Refining a nanobody against an archaeal DNA-binding protein

The target was a DNA-binding protein from Archaea, or possibly one domain of it. Its site was a largely helical surface where aromatic and aliphatic side chains lay among positively charged arginines.

Target sequence: MERVRLLKTRALNAYERVLDALEAGDYDWAIFLLEQAFQLLIKYILALKLGYFPRVHSISRLLEEAEEVSNEFPDFLARYRNQIAVLEDAYIASRYYPRRYREEDVRDKLEIFKELLELVERHEE

Starting nanobody sequence: QVQLVETGGGLVQPGGSLRLSCTASGFISRYDQVTWYRQAPGKQRELVAVIRIKDGGTNYTDSVRGRFTISRDNTKNMVYLQMNSLKPEDTAVYYCNVDFDPSWGQGTQVTVSS

The two are predicted to dock like this:
């Protein structure tokens, strides 16, 4: 239980680092960190409810696996598929190409993260 | 609880170089990423660099991009921060961290002054 709760703590720490990057105007860095926060948060609810999570770097696949917790997770993926794809591309693209994300790009995904956090917290029981 | 040890800080003139080292309890390979932070007097701790352990992917804040290099040596179980072209504004206590864990080491002081 303590090891599983640590996943949520780490997700929230990563989220705080996104806020720091956003304030500093480092939008590519912020998007990179936010992708990490998403992964940790979904891994948390998978570990909490199912006792495992797949070892993948795909928010989409993690959300698909979370169908075993609730259909709300694949519904979340369907609703935000394009925004999640941007996050997933930033994880890969940051190694090879400079990308010019804007403040709006970060803020839109931050709101989506907050929605995911609320969804996860509803299922902690 | 993760135990983190930072070394390699010191006093250096502007334009100089330092290499910081980070160890964490257990094997570095068990973590997803290692990060470097810094905290200047009176300021909040800020992220500087990250390396993903499994694939070696790196990223940096804009203020250090091109001057700092984060790297790993899995055989020595170490992560490094090579700092070149140091400026007075790089003066800070530098910390490493793993997987955004809430635990912190003591850090290592870097002072850049003429």
């Amino acid at each position: 239980m303590e090891r599983v709760r640590l996943l949520k703590t780490r997700a929230l720490n990563a989220y705080e680092r996104v806020l720091d990057a956003l304030e500093a105007g480092d939008y590519d860095w912020a998007i990179f960190l936010l992708e990490q926060a998403f992964q940790l948060l979904i891994k948390y609810i998978l570990a909490l409810k199912l006792g495992y999570f797949p070892r993948v770097h795909s928010i989409s696949r993690l959300l698909e696996e979370a169908e075993e917790v609730s259909n709300e997770f694949p519904d979340f993926l369907a609703r935000y598929r394009n925004q999640i794809a941007v996050l997933e591309d930033a994880y890969i693209a940051s190694r090879y190409y400079p990308r010019r994300y804007r403040e709006e790009d970060v803020r839109d995904k931050l709101e989506i993260f907050k929605e995911l956090l609320e969804l996860v917290e509803r299922h902690e029981e | 609880q993760v135990q983190l040890v930072e070394t390699g800080g010191g006093l250096v003139q502007p334009g100089g170089s330092l290499r910081l080292s980070c160890t964490a309890s257990g094997f570095i390979s068990r973590y997803d990423q290692v990060t470097w932070y810094r905290q200047a007097p009176g300021k909040q701790r800020e992220l500087v660099a990250v390396i993903r352990i499994k694939d070696g992917g790196t990223n940096y804040t804009d203020s250090v991009r091109g001057r700092f290099t984060i790297s790993r040596d899995n055989t020595k179980n170490m992560v490094y921060l090579q700092m070149n072209s140091l400026k007075p504004e790089d003066t800070a206590v530098y910390y490493c961290n793993v997987d955004f864990d809430p635990s912190w080491g003591q850090g290592t002081q870097v002072t850049v002054s003429s």

Every structure and every effect on binding described here was computed, not measured. Residues are numbered sequentially along each chain, without an antibody numbering scheme.

In the starting model, the binder's framework residues Leu47 and Thr61 and its CDR2 residues Val50, Arg52 and Asn59 covered a patch formed by target Trp29, Phe32, Leu33 and Tyr91. In CDR3, Asp99 and Asp101 made salt bridges with target Arg10, while Phe100 and Pro102 rested on the helices. Each step modified the running best and was judged against it.

The first step changed Arg52 to Phe in CDR2, and predicted affinity was higher. The arginine had lain against target Phe32 and Tyr91. The phenyl ring kept both and added target Arg95, while binder Asn59 gained a hydrogen bond to the backbone of target Ser94. Removing a positive charge near Arg95 plausibly helped. This design became the running best.

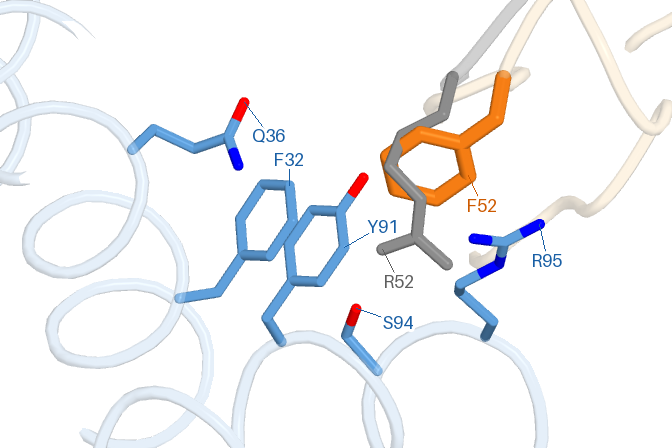
Arg52 to Phe, with the old side chain gray, the new one orange, and target residues including Phe32, Tyr91 and Arg95 blue. Only one of the repeated predictions is pictured each time, with dashes for its possible hydrogen bonds; the text follows the consensus of the predictions, so the two can differ.

Changing Pro102 to Thr in CDR3 lowered predicted affinity. Proline had rested on target Leu6 and Thr9, whereas threonine only grazed Thr9 and Asn13. The rigid, nonpolar ring probably fitted this helix surface better, and it stayed.

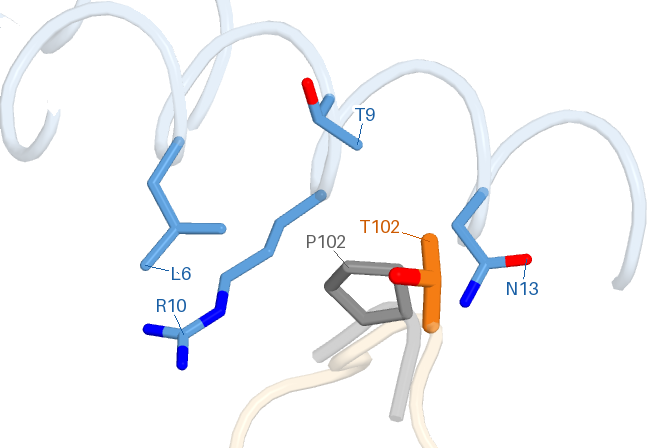
Pro102 to Thr, beside target Leu6, Thr9 and Asn13.

Next came Gln33 to His in CDR1, for which predicted affinity was lower. Glutamine had formed a hydrogen bond with target Gln36, which histidine hardly reached. Elsewhere, binder Asp62 came close to the like charge of target Asp26. Which change mattered was unclear, and the replacement was dropped.

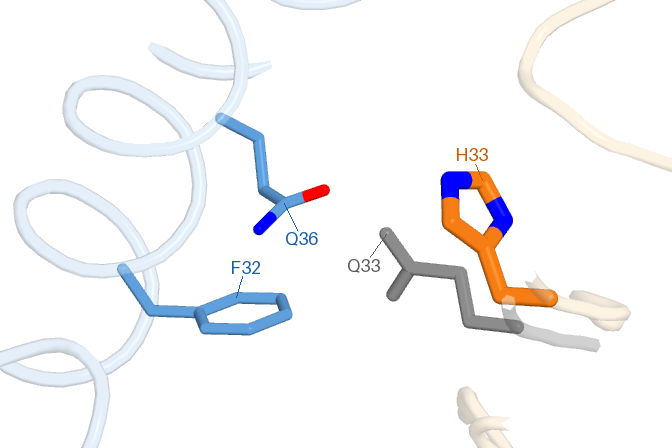
Gln33 to His, with target Phe32 and Gln36.

Phe100 to Leu in CDR3 gave lower predicted affinity. The ring had touched target Arg10, Ala14, Leu33 and Gln36, and the residue had made a backbone hydrogen bond to Asn13. Leucine met only target Gln36 and Leu40. The smaller side chain apparently could not cover the same surface, so Phe100 remained.

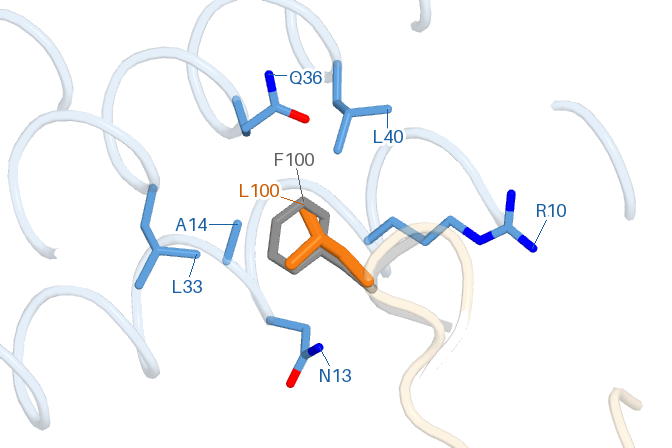
Phe100 to Leu, among target Arg10, Ala14, Leu33, Gln36 and Leu40.

One step combined Gln33 to Leu with Phe52 to Asn, and predicted affinity came out lower. Leu33 leaned on target Gln36 in place of the hydrogen bond. Asn52 formed a hydrogen bond to target Tyr91 but gave up the ring's packing against Phe32, Tyr91 and Arg95. The loss could not be assigned to either replacement alone, and the pair was discarded.

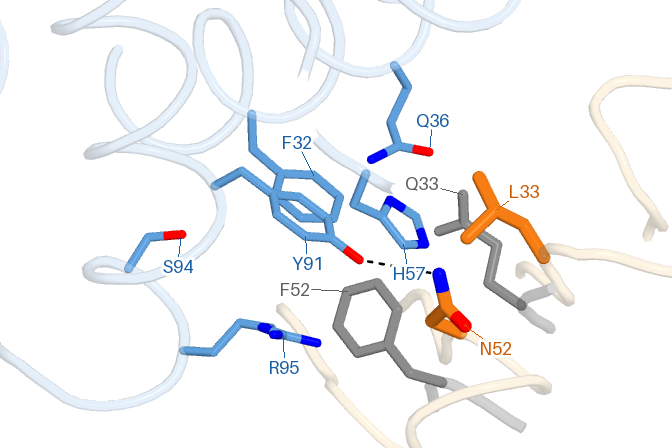
Gln33 to Leu and Phe52 to Asn, with target Phe32, Gln36, Tyr91 and Arg95.

With Phe52 to Asp, predicted affinity was about the same. Aspartate also traded the ring's packing for a hydrogen bond to target Tyr91, while binder Val50 and Asn59 picked up contacts with target Phe32 and Arg95, respectively. A negative charge near Arg95 may have offset the lost packing, although no salt bridge appeared. The running best kept Phe52.

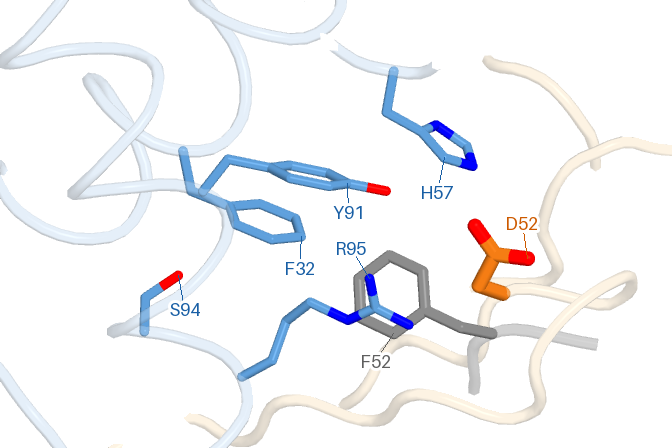
Phe52 to Asp, near target Phe32, Tyr91 and Arg95.

Phe52 to Leu left predicted affinity essentially unchanged. Leucine held on to target Phe32 and Tyr91 but not Arg95, which binder Asn59 now touched. An aromatic ring thus seemed dispensable here, but without a gain the running best stood.

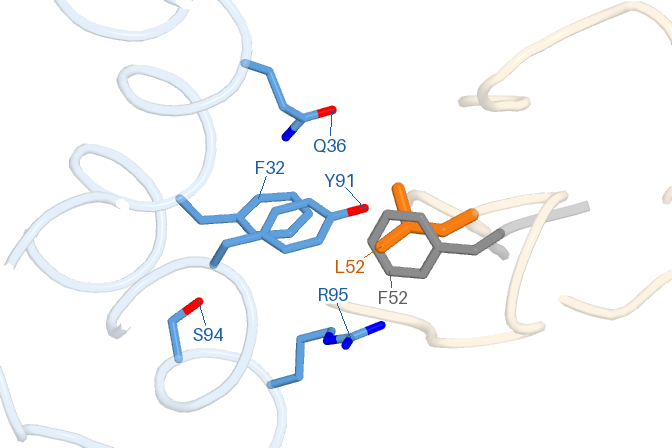
Phe52 to Leu, with target Phe32, Tyr91 and Arg95.

Trimming Val50 to Ala in CDR2 made predicted affinity lower. Both side chains touched target Trp29, but binder Thr61 lost its hydrogen bond to that tryptophan and Asn59 lost its packing against target Ser94. Valine, which was retained, may have filled the space more snugly.

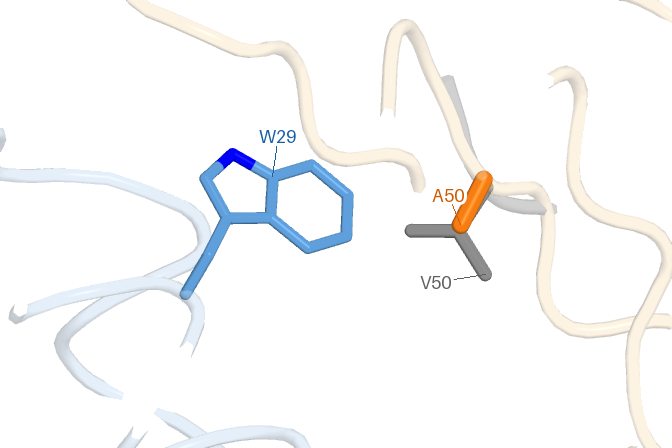
Val50 to Ala, beside target Trp29.

Arg30 to Ser in CDR1 and Asp55 to Glu in CDR2 were made together, and predicted affinity was higher. Position 30 had no stable target contact before or after. Asp55 had formed a salt bridge with target Arg95. Glutamate, one methylene longer, kept the bridge, lay against that arginine, and added a backbone hydrogen bond to it and a hydrogen bond to target His57. These contacts pointed to Glu55, but shedding a positive charge near an arginine-rich site could also have helped. Both replacements were carried forward.

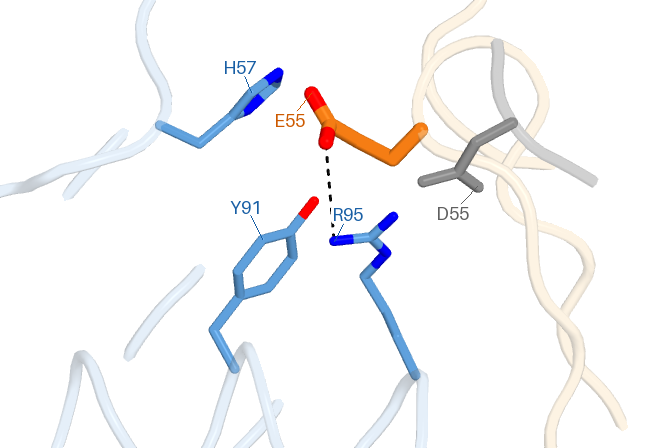
Asp55 to Glu, with target His57, Tyr91 and Arg95.

Pairing Phe52 to Glu with Glu55 to Leu sent predicted affinity far lower. Glu52 made a hydrogen bond to target Tyr91 in place of packing against Phe32, Ser94 and Arg95. Leu55 found no lasting partner, so the links from that position to target His57 and Arg95 vanished. Losing both holds on Arg95 at once probably explained the size of the drop, and neither replacement was kept.

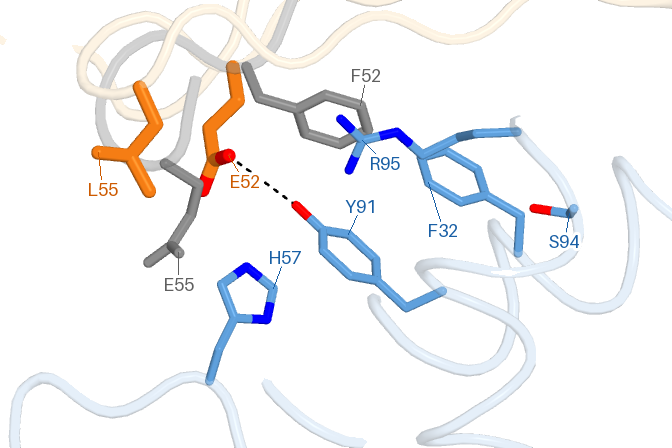
Phe52 to Glu and Glu55 to Leu, with target Phe32, His57, Tyr91 and Arg95.

After Val50 to Tyr, predicted affinity was much lower. Tyrosine kept the contact with target Trp29, reached Phe32 and formed a hydrogen bond to Ser94. However, binder Phe52, Glu55 and Phe100 lost their packing against target Ser94, Arg95 and Phe32, respectively. The bulky ring seemed to gain its contacts by crowding its neighbors, so Val50 stayed.

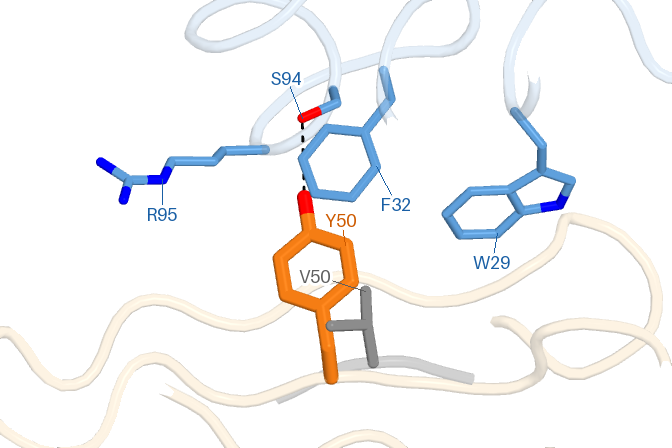
Val50 to Tyr, among target Trp29, Phe32, Ser94 and Arg95.

Gln33 to Leu, this time on its own, produced higher predicted affinity. The hydrogen bond to target Gln36 gave way to glancing contacts with Phe32 and Gln36, and binder Phe52 regained its packing against target Tyr91. A nonpolar side chain may have suited the edge of the aromatic patch better than glutamine or histidine, though such light contacts did not fully explain the gain. Leu33 joined the running best.

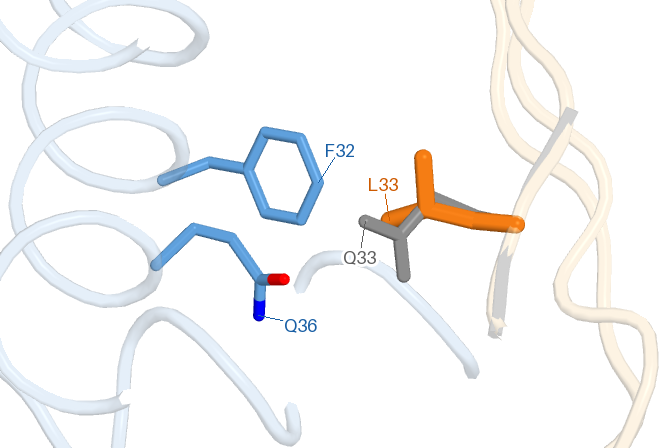
Gln33 to Leu, beside target Phe32 and Gln36.

The next step, Phe52 to His, lowered predicted affinity. Histidine still touched target Phe32, Tyr91 and Arg95, but not Ser94, and binder Glu55 and Gly56 both lost their backbone hydrogen bonds to Arg95. The cost may therefore have arisen in the adjoining loop. Phenylalanine was retained.

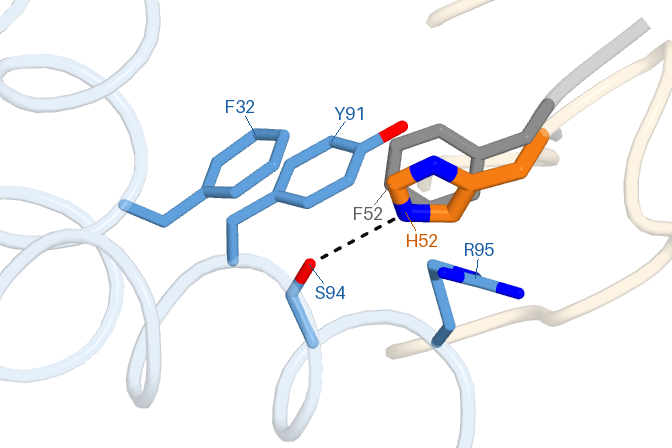
Phe52 to His, with target Phe32, Tyr91, Ser94 and Arg95.

When Asp99 to Trp was combined with Phe100 to Leu, predicted affinity was far lower. Asp99 had formed a salt bridge with target Arg10, and Phe100 had nestled among Ala14, Phe32, Leu33 and Gln36. Neither new residue could be placed reliably, so their contacts were unknown. Removing two adjacent anchors was a likely cause, and the running best was unchanged.

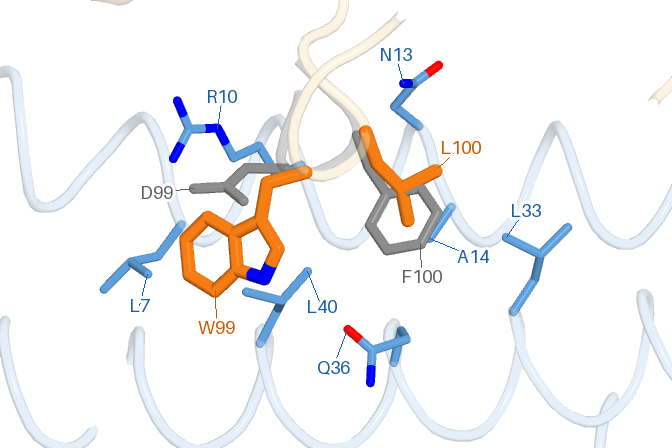
Asp99 to Trp and Phe100 to Leu, with target Arg10, Ala14, Leu33 and Gln36.

Thr58 to Arg in CDR2 made no clear difference to predicted affinity. Both residues merely brushed target Ser94 and Arg95, suggesting a position too peripheral for even a new charge to matter. Threonine stayed.

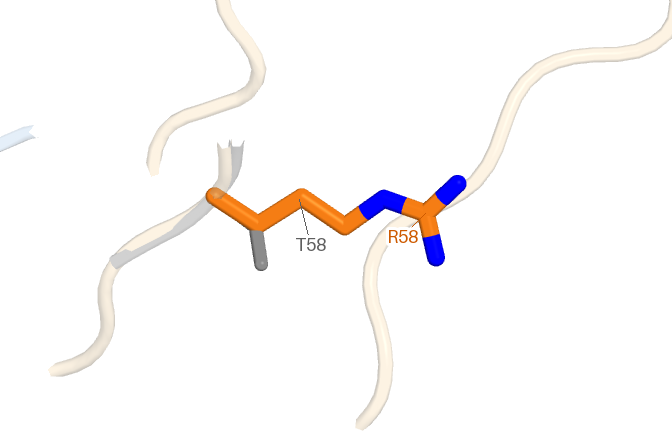
Thr58 to Arg, with no target residue near enough to be drawn.

For Phe100 to Leu together with Asp101 to Arg, predicted affinity was lower. Leu100 kept the backbone hydrogen bond to target Asn13 but packed against Gln36 alone. Arg101 still touched target Arg10, now with a like charge in place of a salt bridge. New contacts, including a bridge from binder Asp32 to Arg10, apparently did not compensate. Either replacement could have contributed, and both were dropped.

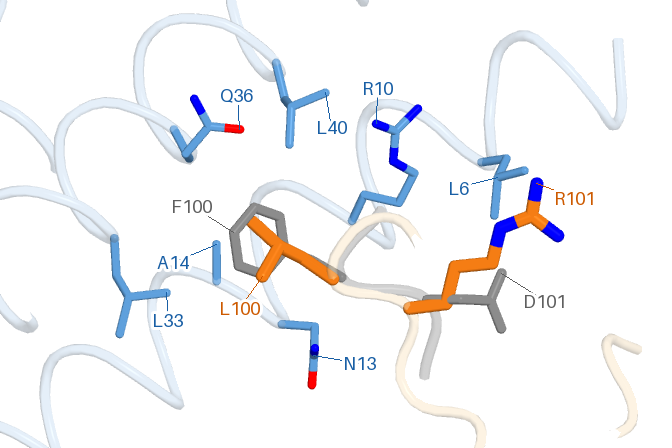
Phe100 to Leu and Asp101 to Arg, near target Arg10, Asn13 and Gln36.

Returning Phe52 to Arg resulted in lower predicted affinity. Arginine touched target Phe32 and Tyr91 but not Ser94 or Arg95, and binder Glu55 lost its packing and backbone hydrogen bond with Arg95. This mirrored the first step and again suggested that a positive charge sat poorly there. Phe52 remained.

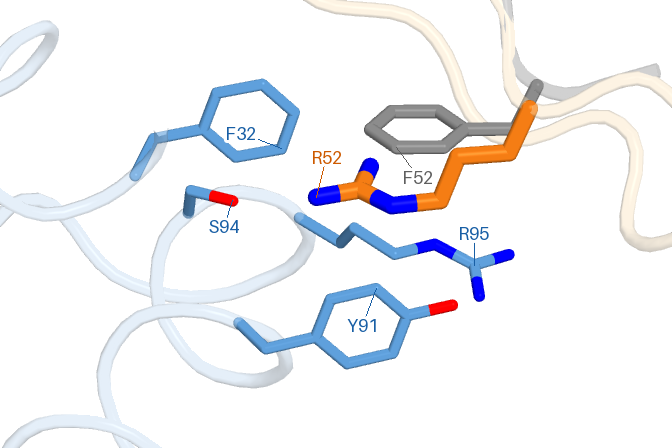
Phe52 to Arg, with target Phe32, Tyr91, Ser94 and Arg95.

With Asp101 to Trp, predicted affinity was lower. Tryptophan lay against target Leu6 and Arg10 and made a backbone hydrogen bond to Asn13, but the aspartate's salt bridge was gone, and binder Phe100 lost touch with target Phe32. Charge pairing with Arg10 seemed worth more than added surface, so Asp101 was kept.

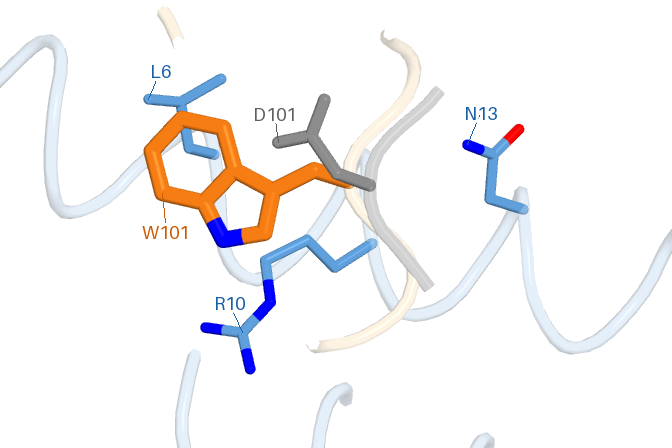
Asp101 to Trp, beside target Leu6, Arg10 and Asn13.

Gly56 to Trp in CDR2 left predicted affinity roughly level. The backbone hydrogen bond from this position to target Arg95 survived, although the one from binder Glu55 did not. The large side chain gained no steady packing and was not adopted.

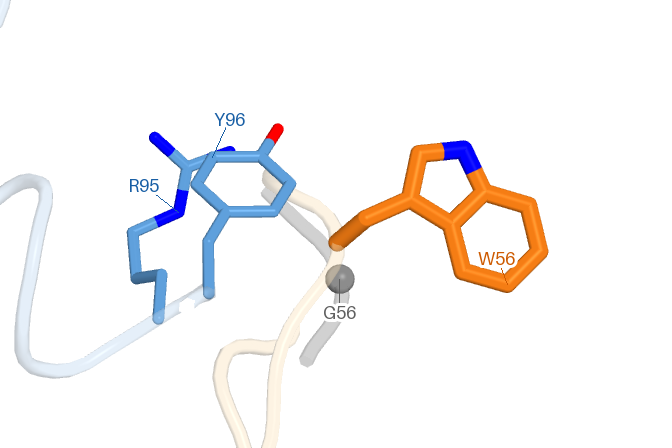
Gly56 to Trp, near target Arg95 and Tyr96.

The best design overall carried Arg30 to Ser, Gln33 to Leu, Arg52 to Phe and Asp55 to Glu. Its predicted affinity was far higher than that of the starting nanobody, and its interface was modelled with confidence.

Final nanobody sequence: QVQLVETGGGLVQPGGSLRLSCTASGFISSYDLVTWYRQAPGKQRELVAVIFIKEGGTNYTDSVRGRFTISRDNTKNMVYLQMNSLKPEDTAVYYCNVDFDPSWGQGTQVTVSS

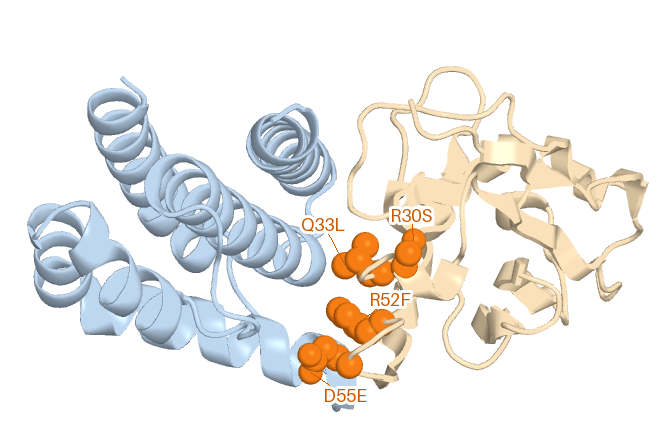
The whole final complex, with the target pale blue, the binder pale orange, and side chains that differ from the start as orange spheres.

Taken together, the predictions favored a binder with a well-fitted hydrophobic center and acidic side chains facing the target's Arg10 and Arg95. In CDR3, that meant Asp99 and Asp101 paired with Arg10, a broad aromatic ring at position 100, and proline at 102. In CDR2, it meant a medium-sized valine at 50 against target Trp29, and a glutamate at 55 reaching target His57 and Arg95, although the glutamate's benefit was never separated from that of Ser30. Binder position 52 did well with phenylalanine against target Phe32, Tyr91 and Arg95, with leucine and aspartate about equal when tried. At binder position 33, leucine was preferred to glutamine or histidine, while the replacements at 58 and 56 mattered little.

The predictions argued against arginine or histidine at binder position 52, alanine or tyrosine at 50, leucine at 100, threonine at 102, and giving up the salt bridges to target Arg10 or Arg95.